Interviewer: The target is a cyclic nucleotide-binding domain-containing protein from Halobacteria, with this sequence: MYSIANLQNVDTRELDGEAPTLLQTAAELESERMRPTVWHYKKGEENAYHRQDQQEELYVVLEGTVDVTIERDDQRDVVELTAEDVLLVPPESWRQLRAVEESRVLVVGAPNVADDGILEE

The starting minibinder has this sequence: MASARRASGKTDEEIRRELARLLRELERAESVAEAERLLARFNKLARELPGVRLELHIRYPASDPNIRRKTIIPILRPKRR

Predicted complex (target, then binder):
């Protein structure tokens, strides 16, 4: 059995502040082992600075350009990703994406764990 | 020959001079916001040159929010097909 979704039809969730819009792709697909989501950024929007508890995350830039801050072992890297760039982030690394221009980013986390994000205290 | 103009309206020589200028500004940047703007400008303009694509990343200690102890990391990427 398989499932198909079109991003034009996936339910969205708006977050507070300058956050991107979440396209709830995992829910639409009813995925079991991974958690795919798509994020739509207006220019300047950014995620909260966070890490994951368990999930390794694959990031794929679908459109646009984002700057990513990644921190591990008290070092921060700022890298810029554009369409077709792929980034893998282990759960323990802190990360934040910020859109340089209107952008879309696919994020796939595994294992499938809801509410896995950990914010700074 | 080298006087052909790219999408930015610049020749390859003009692009290389601007990239050098942006790199010097990045070396002196004292905030992450400034560095992000310079990275975006550098990497966008560098994509216009033929051949391997130079991209810049930065690394700095989390304890140094003014990024005075930053390292600029050059990455060479193959040109897209």
């Amino acid at each position: 059995m398989y499932s198909i979704a079109n991003l034009q039809n996936v339910d969205t969730r708006e977050l507070d502040g300058e956050a991107p819009t979440l396209l709830q792709t995992a829910a639409e697909l009813e995925s079991e082992r991974m958690r795919p989501t798509v994020w739509h950024y207006k220019k300047g929007e950014e995620n909260a600075y966070h890490r994951q508890d368990q999930q390794e995350e694959l990031y794929v830039v679908l459109e646009g350009t984002v700057d990513v801050t990644i921190e591990r072992d008290d070092q921060r890297d700022v890298v810029e990703l554009t369409a077709e760039d792929v980034l893998l982030v282990p759960p323990e690394s802190w990360r934040q994406l910020r859109a340089v221009e209107e952008s879309r980013v696919l994020v796939v986390g595994a294992p499938n764990v809801a509410d896995d994000g950990i914010l700074e205290e | 020959m080298a006087s052909a103009r790219r999408a930015s309206g610049k020749t390859d020589e003009e692009i290389r001079r601007e990239l050098a200028r942006l790199l010097r500004e990045l070396e002196r940047a004292e905030s992450v916001a400034e560095a992000e703007r310079l990275l975006a400008r550098f990497n966008k303009l560098a994509r216009e040159l033929p051949g391997v694509r130079l991209e810049l990343h930065i690394r700095y200690p989390a304890s140094d929010p003014n990024i005075r102890r930053k390292t600029i990391i050059p990455i060479l990427r193959p040109k897209r097909r």

Designer: All structures here are models, so every effect on binding is predicted rather than measured.

Interviewer: In the first trial, does R53Y+E55K in the binder impair binding to the target?

Designer: No, it is predicted to improve binding. On the binder's first strand, E55 only grazes target E80, whereas K55 hydrogen-bonds to that residue's backbone and forms a salt bridge with target D85. Binder position 53 loses a faint contact with target T82, and binder R80 loses a hydrogen bond to the backbone of target A83. A positive charge plausibly suits this acidic patch, though neither mutation is tested alone. Both enter the parent sequence, the best design so far.

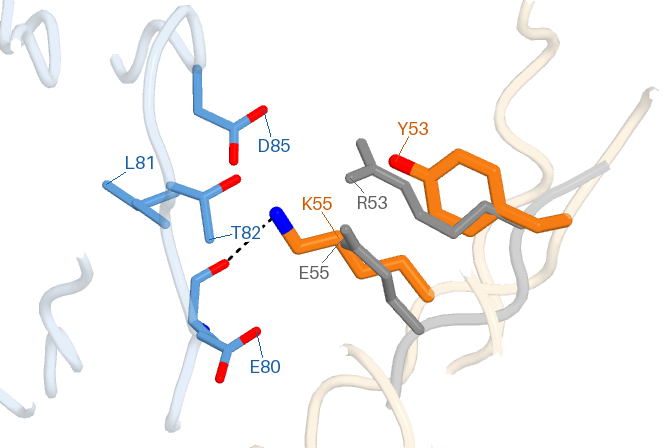
R53Y+E55K near target E80, T82 and D85, with old side chains in gray, new ones in orange and target residues in blue. Each close-up shows one of several predicted models, with close polar atoms joined by dashes; some don't hold up in repeat predictions, and the text doesn't count them.

Interviewer: Suppose R59H were present. Would this become a poorer binder?

Designer: Yes, a far poorer one in the prediction. Binder R59 lies against target Q75 and D77 and forms a salt bridge with the latter. With histidine, no reliable bound arrangement emerges. Histidine is shorter and mostly uncharged, so it probably cannot replace that pairing. R59 stays.

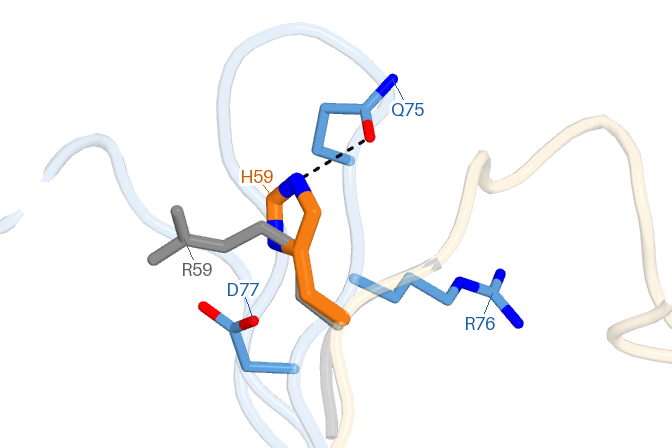
R59H beside target Q75, R76 and D77.

Interviewer: What verdict would you give I58E?

Designer: Very unfavourable; predicted binding drops sharply. Binder I58 makes a backbone-to-backbone hydrogen bond with target V78 and rests against that valine. The glutamate variant cannot be placed with confidence, perhaps because a charge is costly in this nonpolar spot. The parent sequence keeps I58.

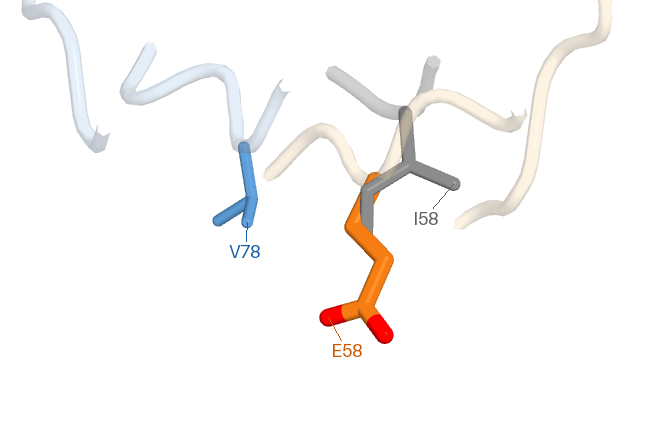
I58E next to target V78.

Interviewer: What does E36I do to affinity for the target?

Designer: It leaves predicted affinity about where it is. E36, on the binder's second helix, forms a salt bridge with target R98 but also sits near the like charge of target D67. Isoleucine simply leans on R98. Losing an attraction and a repulsion together may even out, and the mutation is not carried forward.

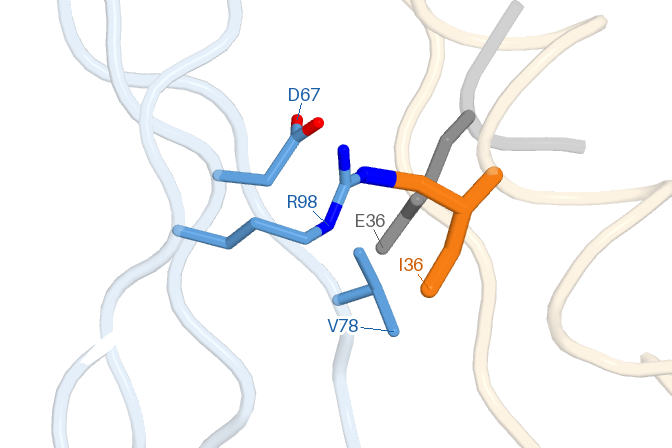
E36I among target D67, V78 and R98.

Interviewer: Assuming the L39Y+Y60N variant were built, would it beat the parent sequence?

Designer: Probably not; it is expected to fall far short. Binder L39 touches target V78, while binder Y60 lies against target R76 and pairs with its backbone. The variant has no dependable docked structure. Crowding at 39 or loss of the ring at 60 could be responsible, and neither mutation is kept.

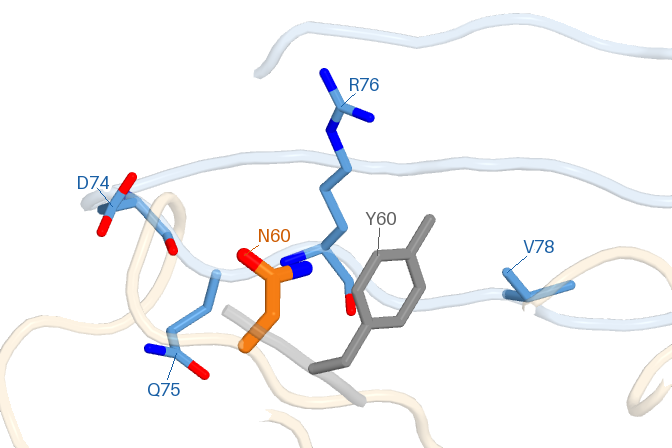
Y60N near target D74, R76 and V78, with the variant laid onto the earlier design's pose.

Interviewer: Does I58D impair binding?

Designer: Yes, modelled binding is severely impaired. As with glutamate, no trustworthy complex emerges, so there are no new contacts to inspect. Both acids fare badly in place of the isoleucine beside target V78, which suggests that this site rejects negative charge. I58 stays.

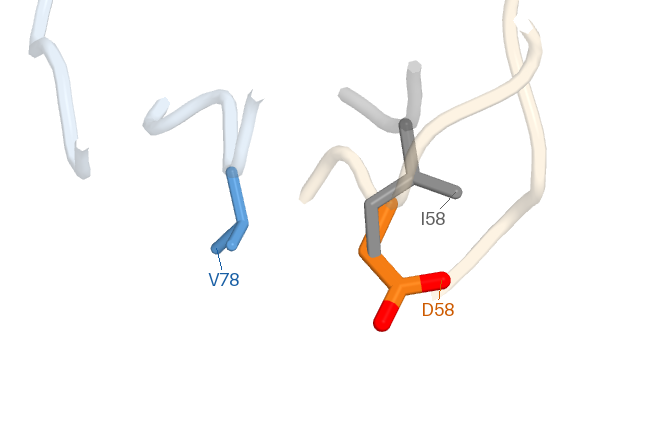
I58D next to target V78.

Interviewer: Suppose H57F were present. Would the binder be poorer for it?

Designer: No, it is predicted to be better. Binder H57 contacts only target V79, while phenylalanine spans both V79 and D77 on the same target strand. A more hydrophobic side chain covering more of that surface is a likely reason. F57 joins the parent sequence.

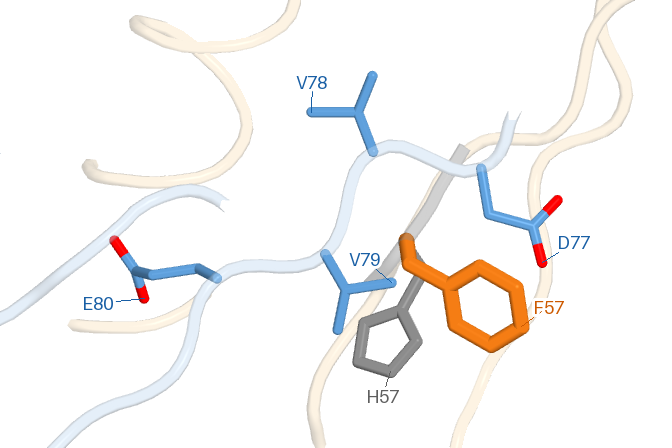
H57F alongside target D77, V78, V79 and E80.

Interviewer: What is your verdict on A40H?

Designer: Favourable; computed binding goes up. A40, on the binder's second helix, hardly reaches target E80. Histidine hydrogen-bonds to that glutamate and also settles against target V100. It seems to bridge a gap that alanine leaves open, offering a polar nitrogen to one neighbour and ring surface to the other. H40 is carried forward.

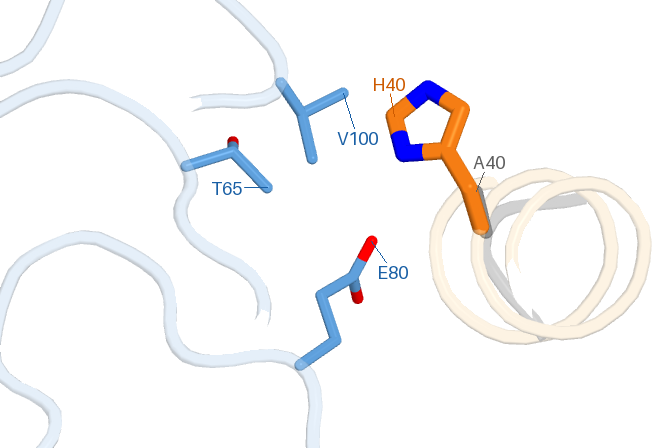
A40H with target T65, E80 and V100.

Interviewer: What does N43K+R47N do to affinity?

Designer: It greatly reduces predicted affinity. In the parent sequence, target E80 takes a hydrogen bond from binder N43 and a salt bridge from binder R47. In the variant, K43 supplies the salt bridge, N47 has no lasting contact, and binder H40 gains packing against E80. Trading two polar partners for one may hurt, but the contacts don't fully explain so large a drop. The pair is set aside.

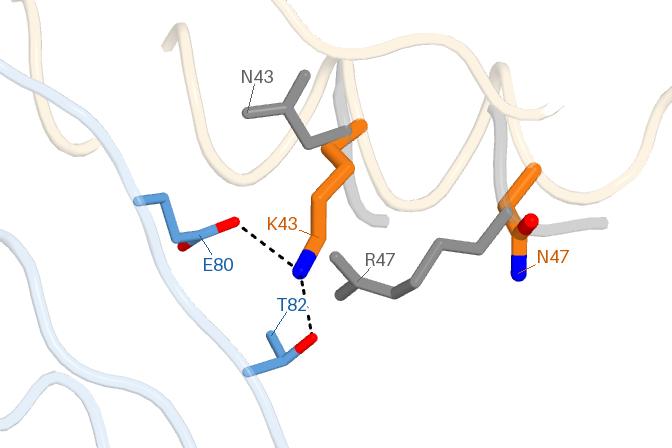
N43K+R47N near target E80 and T82.

Interviewer: If Y53F+F57I were built, would it outdo the parent sequence?

Designer: Probably not; they are predicted to be about even. Either ring at binder position 53 just brushes target D85, and I57 covers target D77 and V79 as phenylalanine does. Binder E36 and I58 lose their packing against target V78. Position 57 appears not to require an aromatic ring, although the two mutations could offset each other. The parent sequence is unchanged.

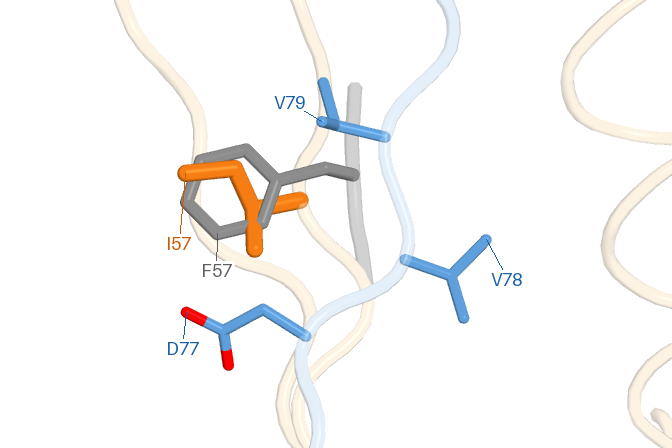
F57I alongside target D77, V78 and V79.

Interviewer: Does K55H impair binding to the target?

Designer: Yes, predicted binding suffers badly. Histidine keeps the hydrogen bond to the backbone of target E80 and nestles against that residue, but gives up the salt bridge to target D85. Binder R77 picks up a bridge to D85, apparently without compensating. This points to the value of lysine's reach and charge at 55, and K55 stays.

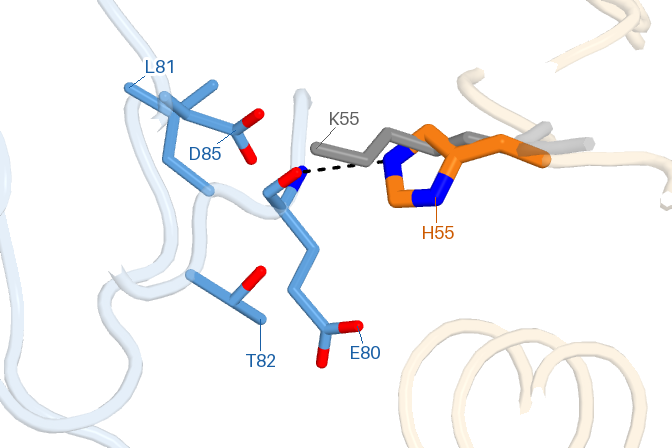
K55H near target E80, L81, T82 and D85.

Interviewer: Suppose E36K+F57I were present. Would that make a poorer binder?

Designer: No, a better one according to the prediction. Like the glutamate, binder K36 touches target D67 and V78, but the charge relationships flip: repulsion from D67 disappears, and the salt bridge with target R98 becomes a meeting of like charges. Binder I57 still covers target D77 and V79.

Elsewhere, binder H40 and N43 gain packing against target E80, as does binder Y53 against target D85. Binder R47 loses its salt bridge to E80, and binder I58 and R59 lose packing against target V78 and Q75, respectively. Relief near D67 may help, but with so many shifts neither mutation can take sole credit. Both enter the parent sequence.

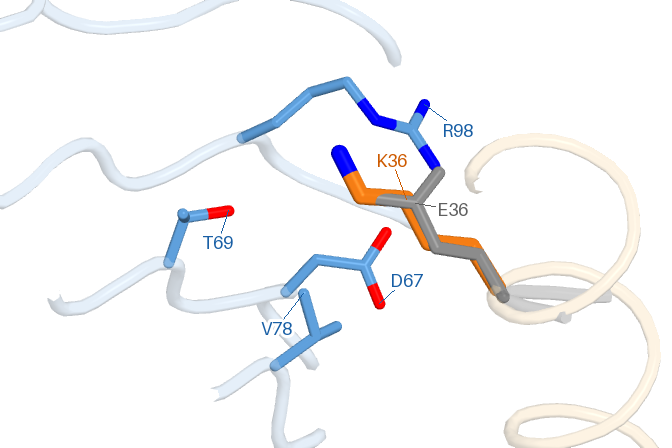
E36K among target D67, T69, V78 and R98.

Interviewer: What verdict would you give Y60F?

Designer: Neutral; modelled binding is essentially flat. Phenylalanine preserves the backbone hydrogen bond and packing with target R76, and also reaches target V78. Binder K36 gains a salt bridge to target D67, while binder N43 loses packing against target E80. The tyrosine hydroxyl looks dispensable, but removing it brings no clear gain, so Y60 stays.

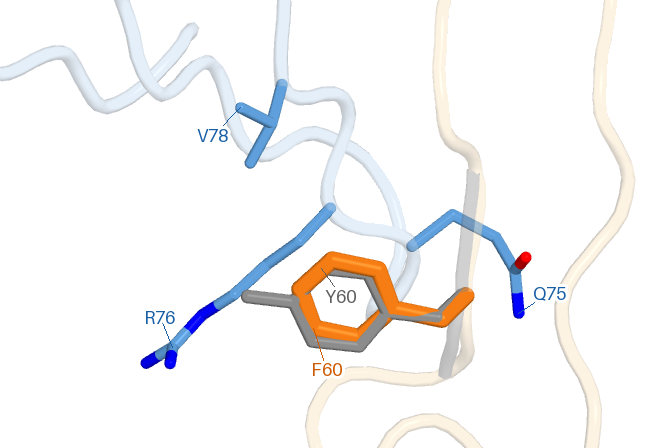
Y60F beside target Q75, R76 and V78.

Interviewer: What does L39R+I58L do to affinity?

Designer: It lowers computed affinity steeply. In the parent sequence, binder L39 lightly touches target V78 and E80, and the backbone of binder I58 pairs with V78. The variant docks differently: R39 forms a salt bridge with E80, and the L58 backbone also pairs with E80. The strand pairing seems to have slipped along the target, though either mutation could be the cause. Neither is kept.

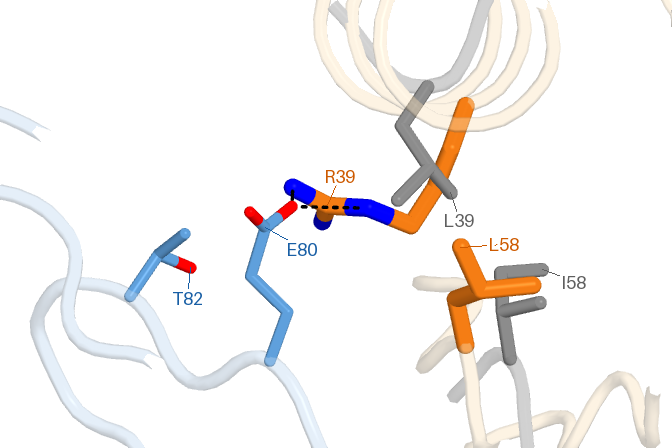
L39R+I58L near target E80 and T82, with the old binder laid onto the new pose.

Interviewer: Assuming R59Y+Y60Q were built, would it beat the parent sequence?

Designer: Probably not; the prediction puts it far behind. It removes both the arginine that pairs with target D77 and the ring that lies against target R76, and no convincing placement is found. The earlier R59H result suggests that losing the arginine could be enough, but this trial cannot separate the two. R59 and Y60 remain.

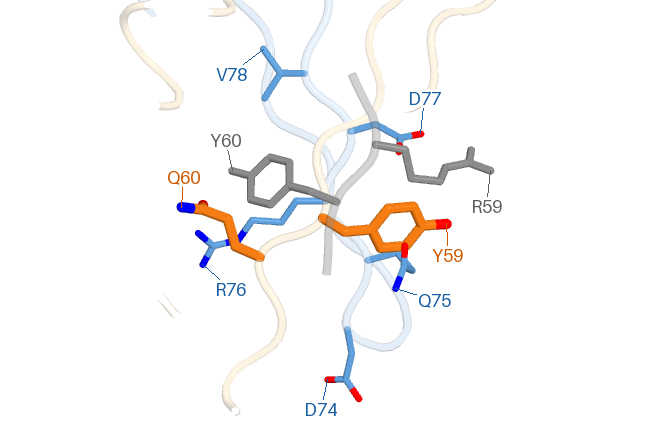
R59Y+Y60Q near target Q75, R76 and D77, with the variant laid onto the earlier design's pose.

Interviewer: Does L39Y+Y60D impair binding?

Designer: Yes, binding is expected to be much weaker, and the bound arrangement is too uncertain to read contacts from. Aspartate might seem a natural partner for target R76, but it lacks the broad face that binder Y60 presents to that arginine. Tyrosine at 39 also adds bulk near target V78 and E80. As with L39Y+Y60N, either change could be at fault, and the pair is dropped.

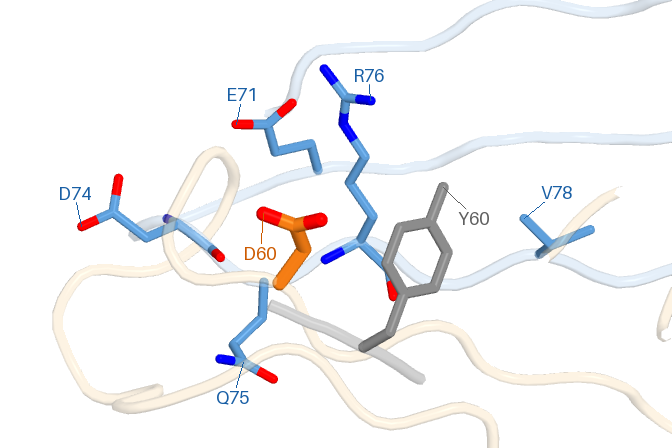
Y60D near target E71, D74 and R76, with the variant laid onto the earlier design's pose.

Interviewer: Which design ranks best overall?

Designer: The one carrying E36K+A40H+R53Y+E55K+H57I relative to the start. It is predicted to bind far better than the starting design, with a confidently modelled interface. Its sequence is: MASARRASGKTDEEIRRELARLLRELERAESVAEAKRLLHRFNKLARELPGVYLKLIIRYPASDPNIRRKTIIPILRPKRR

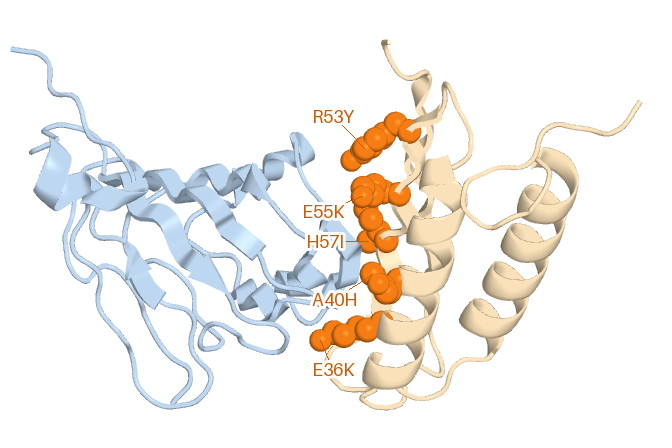
The whole final complex, with the target in pale blue, the binder in pale orange and side chains that differ from the start as orange spheres.

Interviewer: So what does this target want from a binder?

Designer: The predictions favor backbone pairing, with binder I58, Y60 and A62 hydrogen-bonded to target V78, R76 and D74. Along that binder strand, they favor long, positive side chains at 55 and 59 for target D85 and D77, a hydrophobic residue at 57 over target V79, isoleucine at 58, and an aromatic ring at 60 against target R76. In the best design, binder Y53 also hydrogen-bonds to D85.

On the binder's helix, they favor hydrogen-bonding partners for target E80, supplied by H40 and N43. Lysine at 36 fits near target D67, though its benefit is seen only in combination.

They argue against acids at 58 and histidine at 55 or 59. With less certainty about the individual culprits, they also disfavor tyrosine or arginine at 39, smaller polar residues at 60, and N43K+R47N.